Q: What surface of the target does the binder cover?

A: A mostly helical face of the addiction module toxin RelE, from an unclassified Acidobacteriota, where small and hydrophobic side chains lie among charged ones. All structures here are models, and the binding outcomes are predicted from them rather than measured.

Q: Here are the sequences.

Target: MIIITEERLIEYTKQHPDAASSLLRWGALVRAAKWRNVADTRRTFSHADPVGQCTIFNIKGNDYRLITGIDYGLQTVSLKHFLTHSEYNRGGWKKNC

Starting antibody Fv: VH: EVQLVESGGGLVQPGGSLRLSCAASGFTDDTLFVHWVRQAPGKGLEWVASIFPGFGVTYYADSVKGRFTISADTSKNTAYLQMNSLRAEDTAVYYCARDSLSDDDDYYEIAYWGQGTLVTVSS VL: DIQMTQSPSSLSASVGDRVTITCRASQSIDNELAWYQQKPGKAPKLLIYSASSLQSGVPSRFSGSRSGTDFTLTISSLQPEDFATYYCQQRYIASRTFGQGTKVEIK

Predicted complex (target, then binder):
């Protein structure tokens, strides 16, 4: 897959230094993956959660949520939000899905 | 089995430069950090720098920031430490180290260490 | 950066003794602390990861625990091969800082 907002991934590692290893490994696994659908995505990340037009990933266990858009046809992944567990539970991110 | 071999250590004058190399043999996972950790004679371990080779993301200890540069060549399974403006306090054994992802869990701990290479900064 | 304050700096003990080494983080690091053993002239060896998990191949006399930002390495019955220096190290952020070390000497 191609991460079309890769600069955001790097920015998230600076905003949340404790998540850097998990975020960068997530990014590397995404680059190596060729997902055709959500089932393929869940083979790579078993807890991936499709919500509307978004796909949500757990980063660093349950500490963070990475909100993404995946285009399976174009093989692209865009990063929308990187949220703590509490920010995620407030639900404001759903507006963009 | 992953093995790490450091090279490039030696005697250098203050203000000089050295380049350390860390060659990995066996399969390595480029989705994990590589580290340099140093130990001055009779002293404790000091983290120096880290790189995530897949994205080229780097981190430095304050004591070396602006003077040292970590890099990696994934095609050669090799990491480097370029050391400039060397000072006497940089005298140490420099270890190359690498994270492991445990089969039992998703933790990232420094599990692989090289033998170390000695850098001596002296007039 | 996160400061790791390790104590004691050294200790002497007899074979069979219970040995306790402590490490305090300057901020919350959850359970993201490792313990390393280093023998003279050798690279460090991972003993404990995630504060309390025993690395494969490490004897069960080694254990780790956490209380808030205080972490403890315990050797339940000291053996002659346990003569070494022990380090704590945080992996919570990328600046993987170490404690200053505890030298364990066999009396």
């Amino acid at each position: 897959m191609i991460i079309i907002t890769e600069e955001r991934l790097i920015e998230y590692t600076k905003q949340h230094p404790d998540a850097a290893s998990s975020l960068l490994r997530w990014g590397a696994l995404v680059r190596a993956a060729k997902w055709r659908n959500v089932a393929d995505t869940r083979r790579t990340f078993s807890h991936a959660d499709p919500v509307g037009q978004c796909t949500i990933f757990n980063i660093k266990g349950n500490d963070y949520r990475l909100i993404t858009g995946i285009d399976y046809g174009l093989q692209t992944v865009s990063l929308k939000h990187f949220l703590t567990h509490s920010e995620y539970n407030r639900g404001g991110w759903k507006k963009n899905c | 089995e992953v093995q790490l071999v450091e090279s490039g250590g030696g005697l250098v004058q203050p203000g000089g430069s050295l380049r350390l190399s860390c060659a990995a043999s066996g399969f390595t996972d480029d989705t994990l950090f590589v580290h340099w950790v140093r130990q001055a004679p009779g002293k404790g371990l000091e983290w120096v720098a880290s790189i995530f080779p897949g994205f080229g993301v780097t981190y430095y200890a304050d004591s070396v920031k602006g003077r040292f540069t970590i890099s990696a060549d994934t095609s050669k399974n090799t990491a480097y430490l370029q050391m400039n403006s060397l000072r006497a306090e940089d005298t140490a054994v420099y270890y190359c180290a690498r994270d492991s992802l445990s089969d039992d869990d998703d933790y990232y701990e420094i599990a692989y260490w090289g033998q170390g290479t000695l850098v001596t900064v002296s007039s | 950066d996160i400061q790791m304050t390790q104590s004691p700096s050294s200790l002497s003990a007899s074979v069979g003794d219970r040995v306790t080494i402590t490490c305090r983080a300057s901020q919350s690091i959850d359970n993201e602390l490792a313990w390393y053993q280093q023998k003279p002239g050798k690279a460090p060896k991972l003993l404990i990861y995630s504060a309390s998990s025993l690395q494969s191949g490490v004897p069960s006399r080694f254990s780790g625990s956490r209380s808030g930002t205080d972490f403890t390495l315990t050797i339940s019955s000291l053996q002659p091969e346990d003569f070494a220096t022990y380090y704590c190290q945080q992996r919570y952020i990328a600046s993987r800082t170490f404690g200053q070390g505890t030298k364990v000497e066999i009396k």

How do they meet?

A: Numbering runs sequentially along each chain; HC and LC mark the binder's heavy and light chains, and unmarked residues are the target's. HC Phe33, Phe52, Phe55 and Val57 surround the target's Leu24. HC Asp29 pairs with Arg25, LC Glu32 pairs with Lys60, and LC Tyr92 and Ile93 rest against Asp18.

Q: What does HC F52L + HC Y108W + LC R96L do?

A: It is predicted to destabilize the complex severely. In the starting design, HC Phe52 lies against Leu24, Arg25 and Ala28, HC Tyr108 meets Ser21 and Arg25, and LC Arg96 grazes Ser21. The variant has no reliable pose, so its contacts cannot be read.

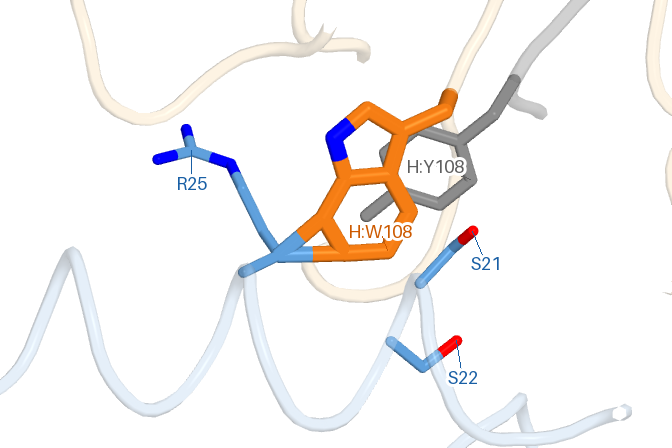
HC Y108W near Ser21, Ser22 and Arg25, with the old side chain gray, the new one orange and target residues blue. In every panel, a dashed line is a polar contact in that particular model; some don't hold up in repeat predictions, and the text doesn't count them.

Q: And HC Y108E + LC D30S?

A: Computed binding goes up, making this the current lead. HC Glu108 replaces ring packing with a hydrogen bond to Ser21 and a salt bridge to Arg25, although HC Asp29 and Thr31 lose hold of that arginine. LC Ser30 makes no steady contact, but removes a negative charge near the target's Asp63. Either the new bonds or the relieved repulsion could be responsible.

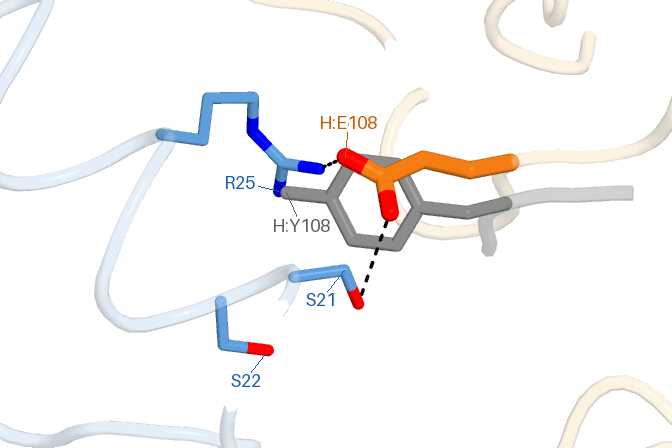
HC Y108E beside Ser21, Ser22 and Arg25.

Q: How does HC D30F + HC Y59F + LC I93R fare?

A: It comes out far behind the current lead in the prediction. LC Ile93 sits against Pro17 and Asp18, whereas arginine only brushes Pro17 and forms no salt bridge with Asp18. HC Phe59 loses the tyrosine's faint touch on Thr13, and HC position 30 has no steady contact either way. Lost packing is a plausible cause.

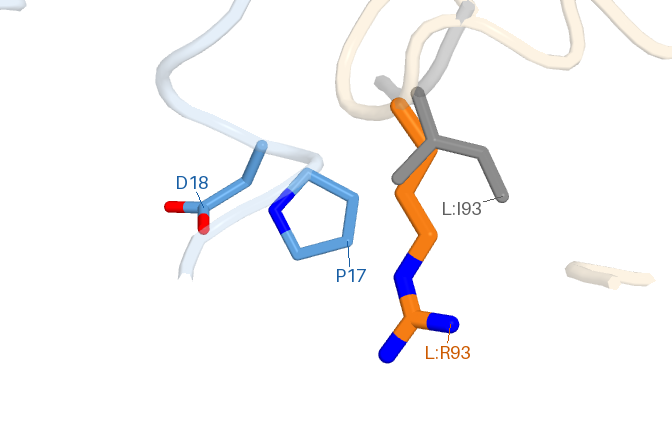
LC I93R with Pro17 and Asp18.

Q: What about HC D30S + LC E32K?

A: This pair is expected to reduce affinity sharply. LC Lys32 gives up the glutamate's salt bridge to Lys60 and puts a positive charge in its place. Neither HC Asp30 nor its replacement holds the target, so the broken pair is the likelier explanation.

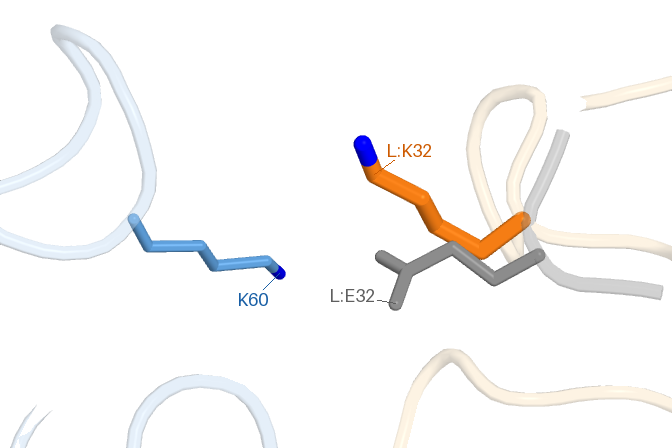
LC E32K and the target's Lys60.

Q: What happens with HC G54V + HC E108F + LC A94P?

A: The variant is predicted to stabilize the complex and becomes the current lead, retaining LC D30S. HC Val54 keeps the backbone hydrogen bond to Arg31 and adds packing on Ala28. HC Phe108 trades the glutamate's polar bonds for contact with Ser21, Ser22 and Arg25, while HC Asp29 and Thr31 regain their bonds to Arg25. LC Pro94 reaches Pro17 and Ala20, where alanine had no steady partner. Nonpolar side chains seem to suit these small residues, but the credit cannot be divided.

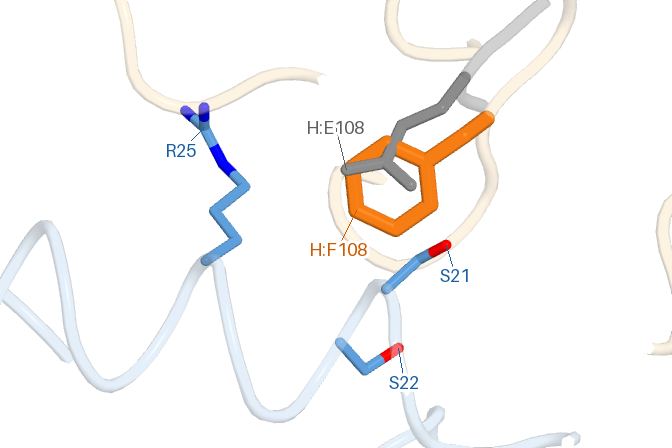
HC E108F next to Ser21, Ser22 and Arg25.

Q: And HC T31A + HC L101I + HC Y107S?

A: It comes out ahead in the prediction, and all three mutations join the current lead. HC Ala31 loses the threonine's contact with Ala28 but still packs on Arg25, hydrogen-bonding to it through the backbone. HC Ile101 lies against Arg25 as leucine did, and HC position 107 stays clear of the target. These contacts do not explain the gain.

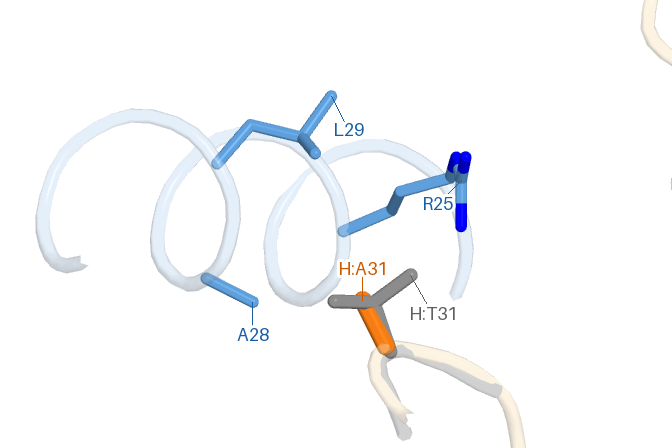
HC T31A alongside Arg25, Ala28 and Leu29.

Q: What does HC D29W + HC F52L give?

A: Computed binding goes down steeply. HC Trp29 forfeits the Arg25 salt bridge, and HC Leu52 keeps Leu24 but no longer spans Arg25 and Ala28. Neighbors loosen too: HC Ala31 loses its bond to Arg25, HC Phe33 leaves Ser21, and HC Val54 leaves Ala28. The charge and the broad ring may both help seat these loops.

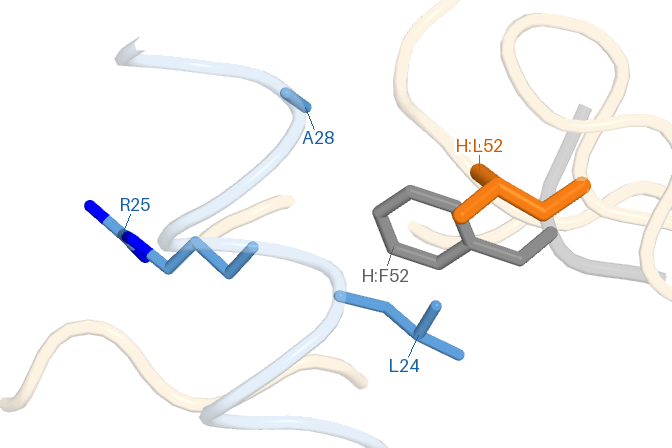
HC F52L facing Leu24, Arg25 and Ala28.

Q: How about HC F55D + HC Y59A + LC R96Q?

A: The combination is computed to be highly unfavorable, and the model finds no dependable placement. In the current lead, HC Phe55 reaches Glu6, Leu9, Leu24, Gly27, Ala28 and Arg31, while the other two positions only skim the target. A small, charged aspartate is probably a poor match for that largely nonpolar patch.

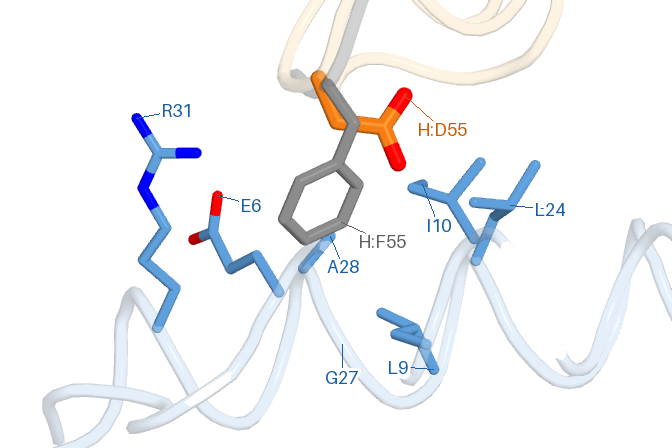
HC F55D laid onto the current lead's pose, among Glu6, Leu9, Leu24, Gly27, Ala28 and Arg31.

Q: And HC F52W + HC V57Y + LC I93K?

A: A large reduction in affinity is expected, with the binding arrangement left uncertain. HC Phe52 and Val57 both rest on Leu24, so enlarging them together may crowd it. Lysine also brings charge where LC Ile93 meets the nonpolar Pro17.

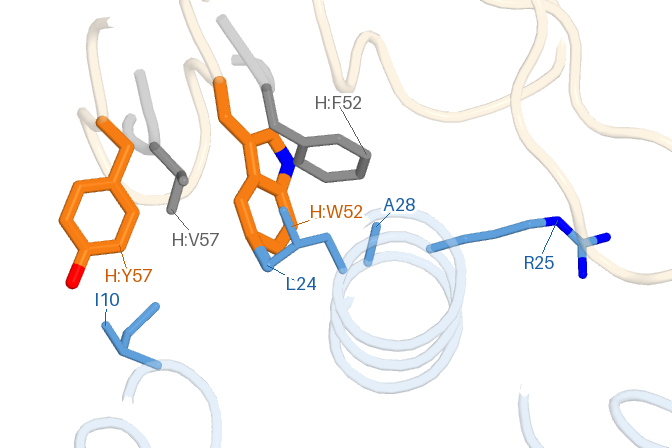
HC F52W + HC V57Y around Ile10, Leu24, Arg25 and Ala28.

Q: What is the result of HC V57F + HC I101T?

A: The variant falls behind in the prediction. HC Phe57 keeps Leu24 and adds Ile10, and HC Leu32 picks up Arg25, but HC Thr101 hardly reaches that arginine, which isoleucine packed against. The smaller, polar side chain may cost more than the added contacts return.

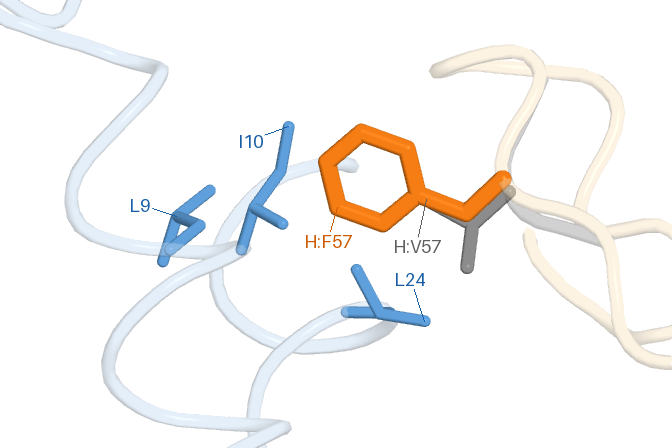
HC V57F near Leu9, Ile10 and Leu24.

Q: What about HC V57Y + HC F108H + LC E32W?

A: It is predicted to destabilize the complex greatly. HC Tyr57 likewise adds Ile10, and HC Leu32 again meets Arg25. However, HC His108 keeps Ser21 and Arg25 while losing Ser22, and LC Trp32 merely leans on Lys60. As with lysine at that position, the missing salt bridge is a suspect.

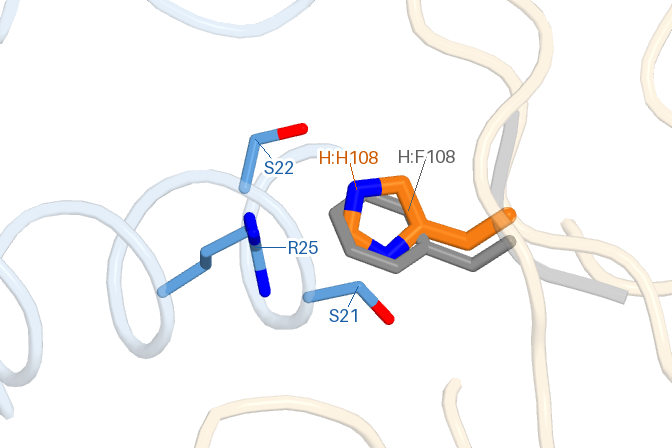
HC F108H by Ser21, Ser22 and Arg25.

Q: How does HC F33N + LC Y92F + LC P94F do?

A: Computed binding drops heavily, and no trustworthy pose emerges. Asparagine removes the HC Phe33 ring from Ser21 and Leu24, LC Tyr92 loses its hydroxyl beside Asp18, and a bulky ring replaces LC Pro94 against Pro17 and Ala20. Any of these could disturb the fit.

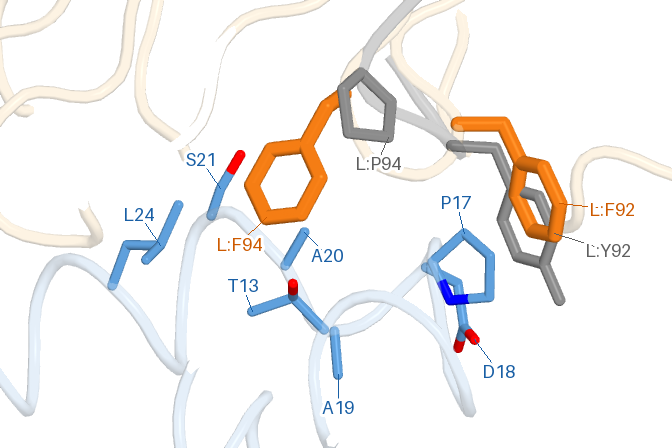
LC Y92F + LC P94F laid onto the current lead's pose, near Pro17, Asp18, Ala20 and Ser21.

Q: And HC F33Y + HC F55L + LC P94A?

A: This set is computed to be strongly unfavorable. HC Tyr33 preserves the contacts with Ser21 and Leu24. HC Leu55 holds Leu24, Gly27 and Arg31 but misses Glu6, Leu9 and Ala28, and LC Ala94 lets go of Pro17 and Ala20. Hydrophobicity without enough reach appears insufficient.

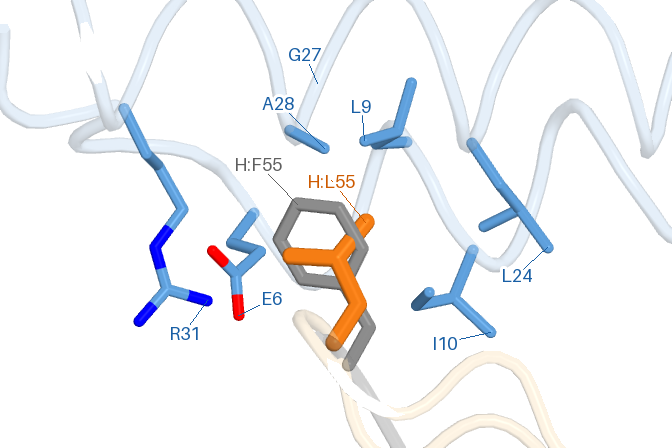
HC F55L amid Glu6, Leu9, Leu24, Gly27, Ala28 and Arg31.

Q: What does HC A31W + HC F33H + HC V54W do?

A: It lands well behind in the prediction. HC Trp31 gains Ala28 but loses the backbone bond to Arg25. HC Trp54 lies on Arg31, without valine's backbone bond or Ala28 contact. HC His33 leaves Leu24 and just grazes Ser21. The HC Asp29 salt bridge also disappears, as does HC Phe52's packing on Arg25 and Ala28, suggesting that the large rings displace the loops.

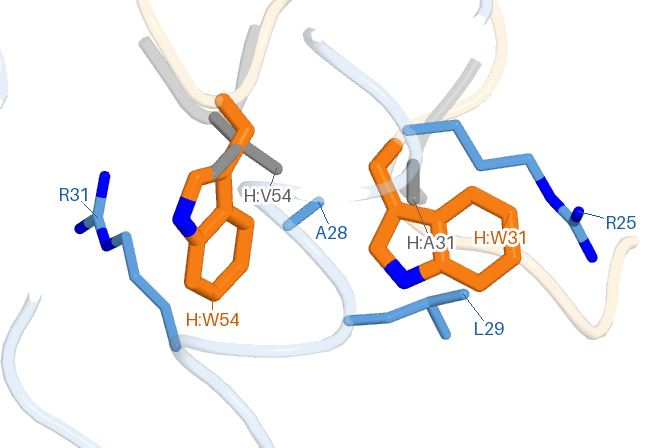
HC A31W + HC V54W with Arg25, Ala28, Leu29 and Arg31.

Q: And HC V54L + LC R96M?

A: These mutations are expected to reduce affinity. HC Leu54 still touches Ala28 but loses the backbone bond to Arg31, perhaps because a longer side chain shifts the loop. LC Met96 drops the arginine's light contact with Ser21, and LC Pro94 slips off Ala20.

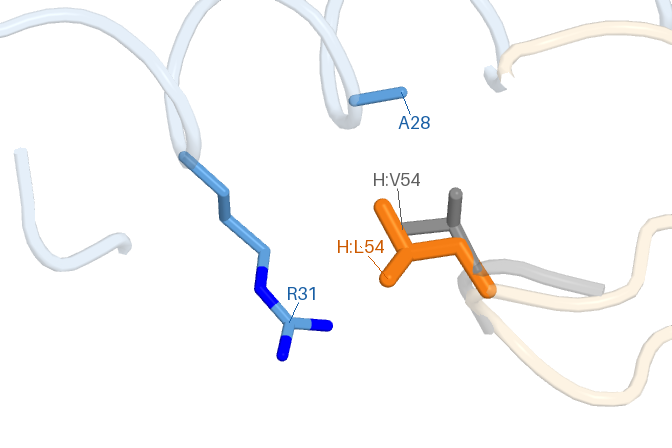
HC V54L beside Ala28 and Arg31.

Q: Which design is best overall?

A: The one carrying HC T31A + HC G54V + HC L101I + HC Y107S + HC Y108F + LC D30S + LC A94P. It comes out far ahead of the start in the prediction, with a confidently modelled interface.

Its sequence: VH: EVQLVESGGGLVQPGGSLRLSCAASGFTDDALFVHWVRQAPGKGLEWVASIFPVFGVTYYADSVKGRFTISADTSKNTAYLQMNSLRAEDTAVYYCARDSISDDDDSFEIAYWGQGTLVTVSS VL: DIQMTQSPSSLSASVGDRVTITCRASQSISNELAWYQQKPGKAPKLLIYSASSLQSGVPSRFSGSRSGTDFTLTISSLQPEDFATYYCQQRYIPSRTFGQGTKVEIK

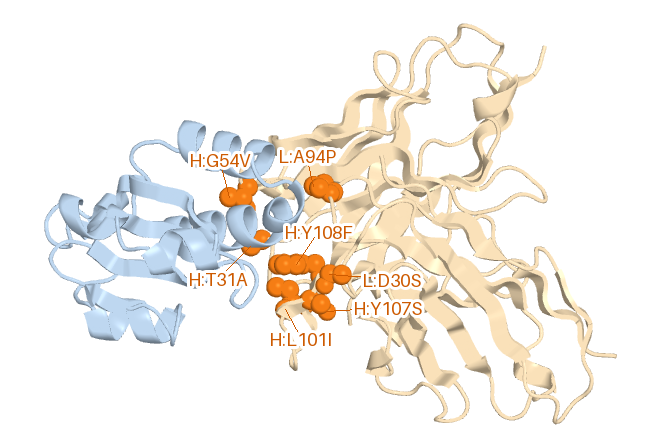
The whole final complex, with the target pale blue, the binder pale orange and side chains that differ from the start as orange spheres.

Q: What does this target want from a binder?

A: Since mutations came in groups, individual preferences are inferences. The predictions favor phenylalanines at HC 33, 52 and 55 around Leu24, with a compact HC Val57. They favor enclosing Arg25 with an acid at HC 29, a backbone bond from a small HC 31, and nonpolar HC Ile101 and Phe108. HC Val54 covers Ala28 while keeping its bond to Arg31. On the light chain, they favor glutamate at 32 for Lys60, a neutral residue at 30, and Tyr92, Ile93 and Pro94 over the target's Pro17, Asp18 and Ala20.

They weigh against shrinking the central rings, adding bulk at HC 31, 54 or 57, placing positive charge at LC 32 or 93, and trading away either salt bridge of the final design.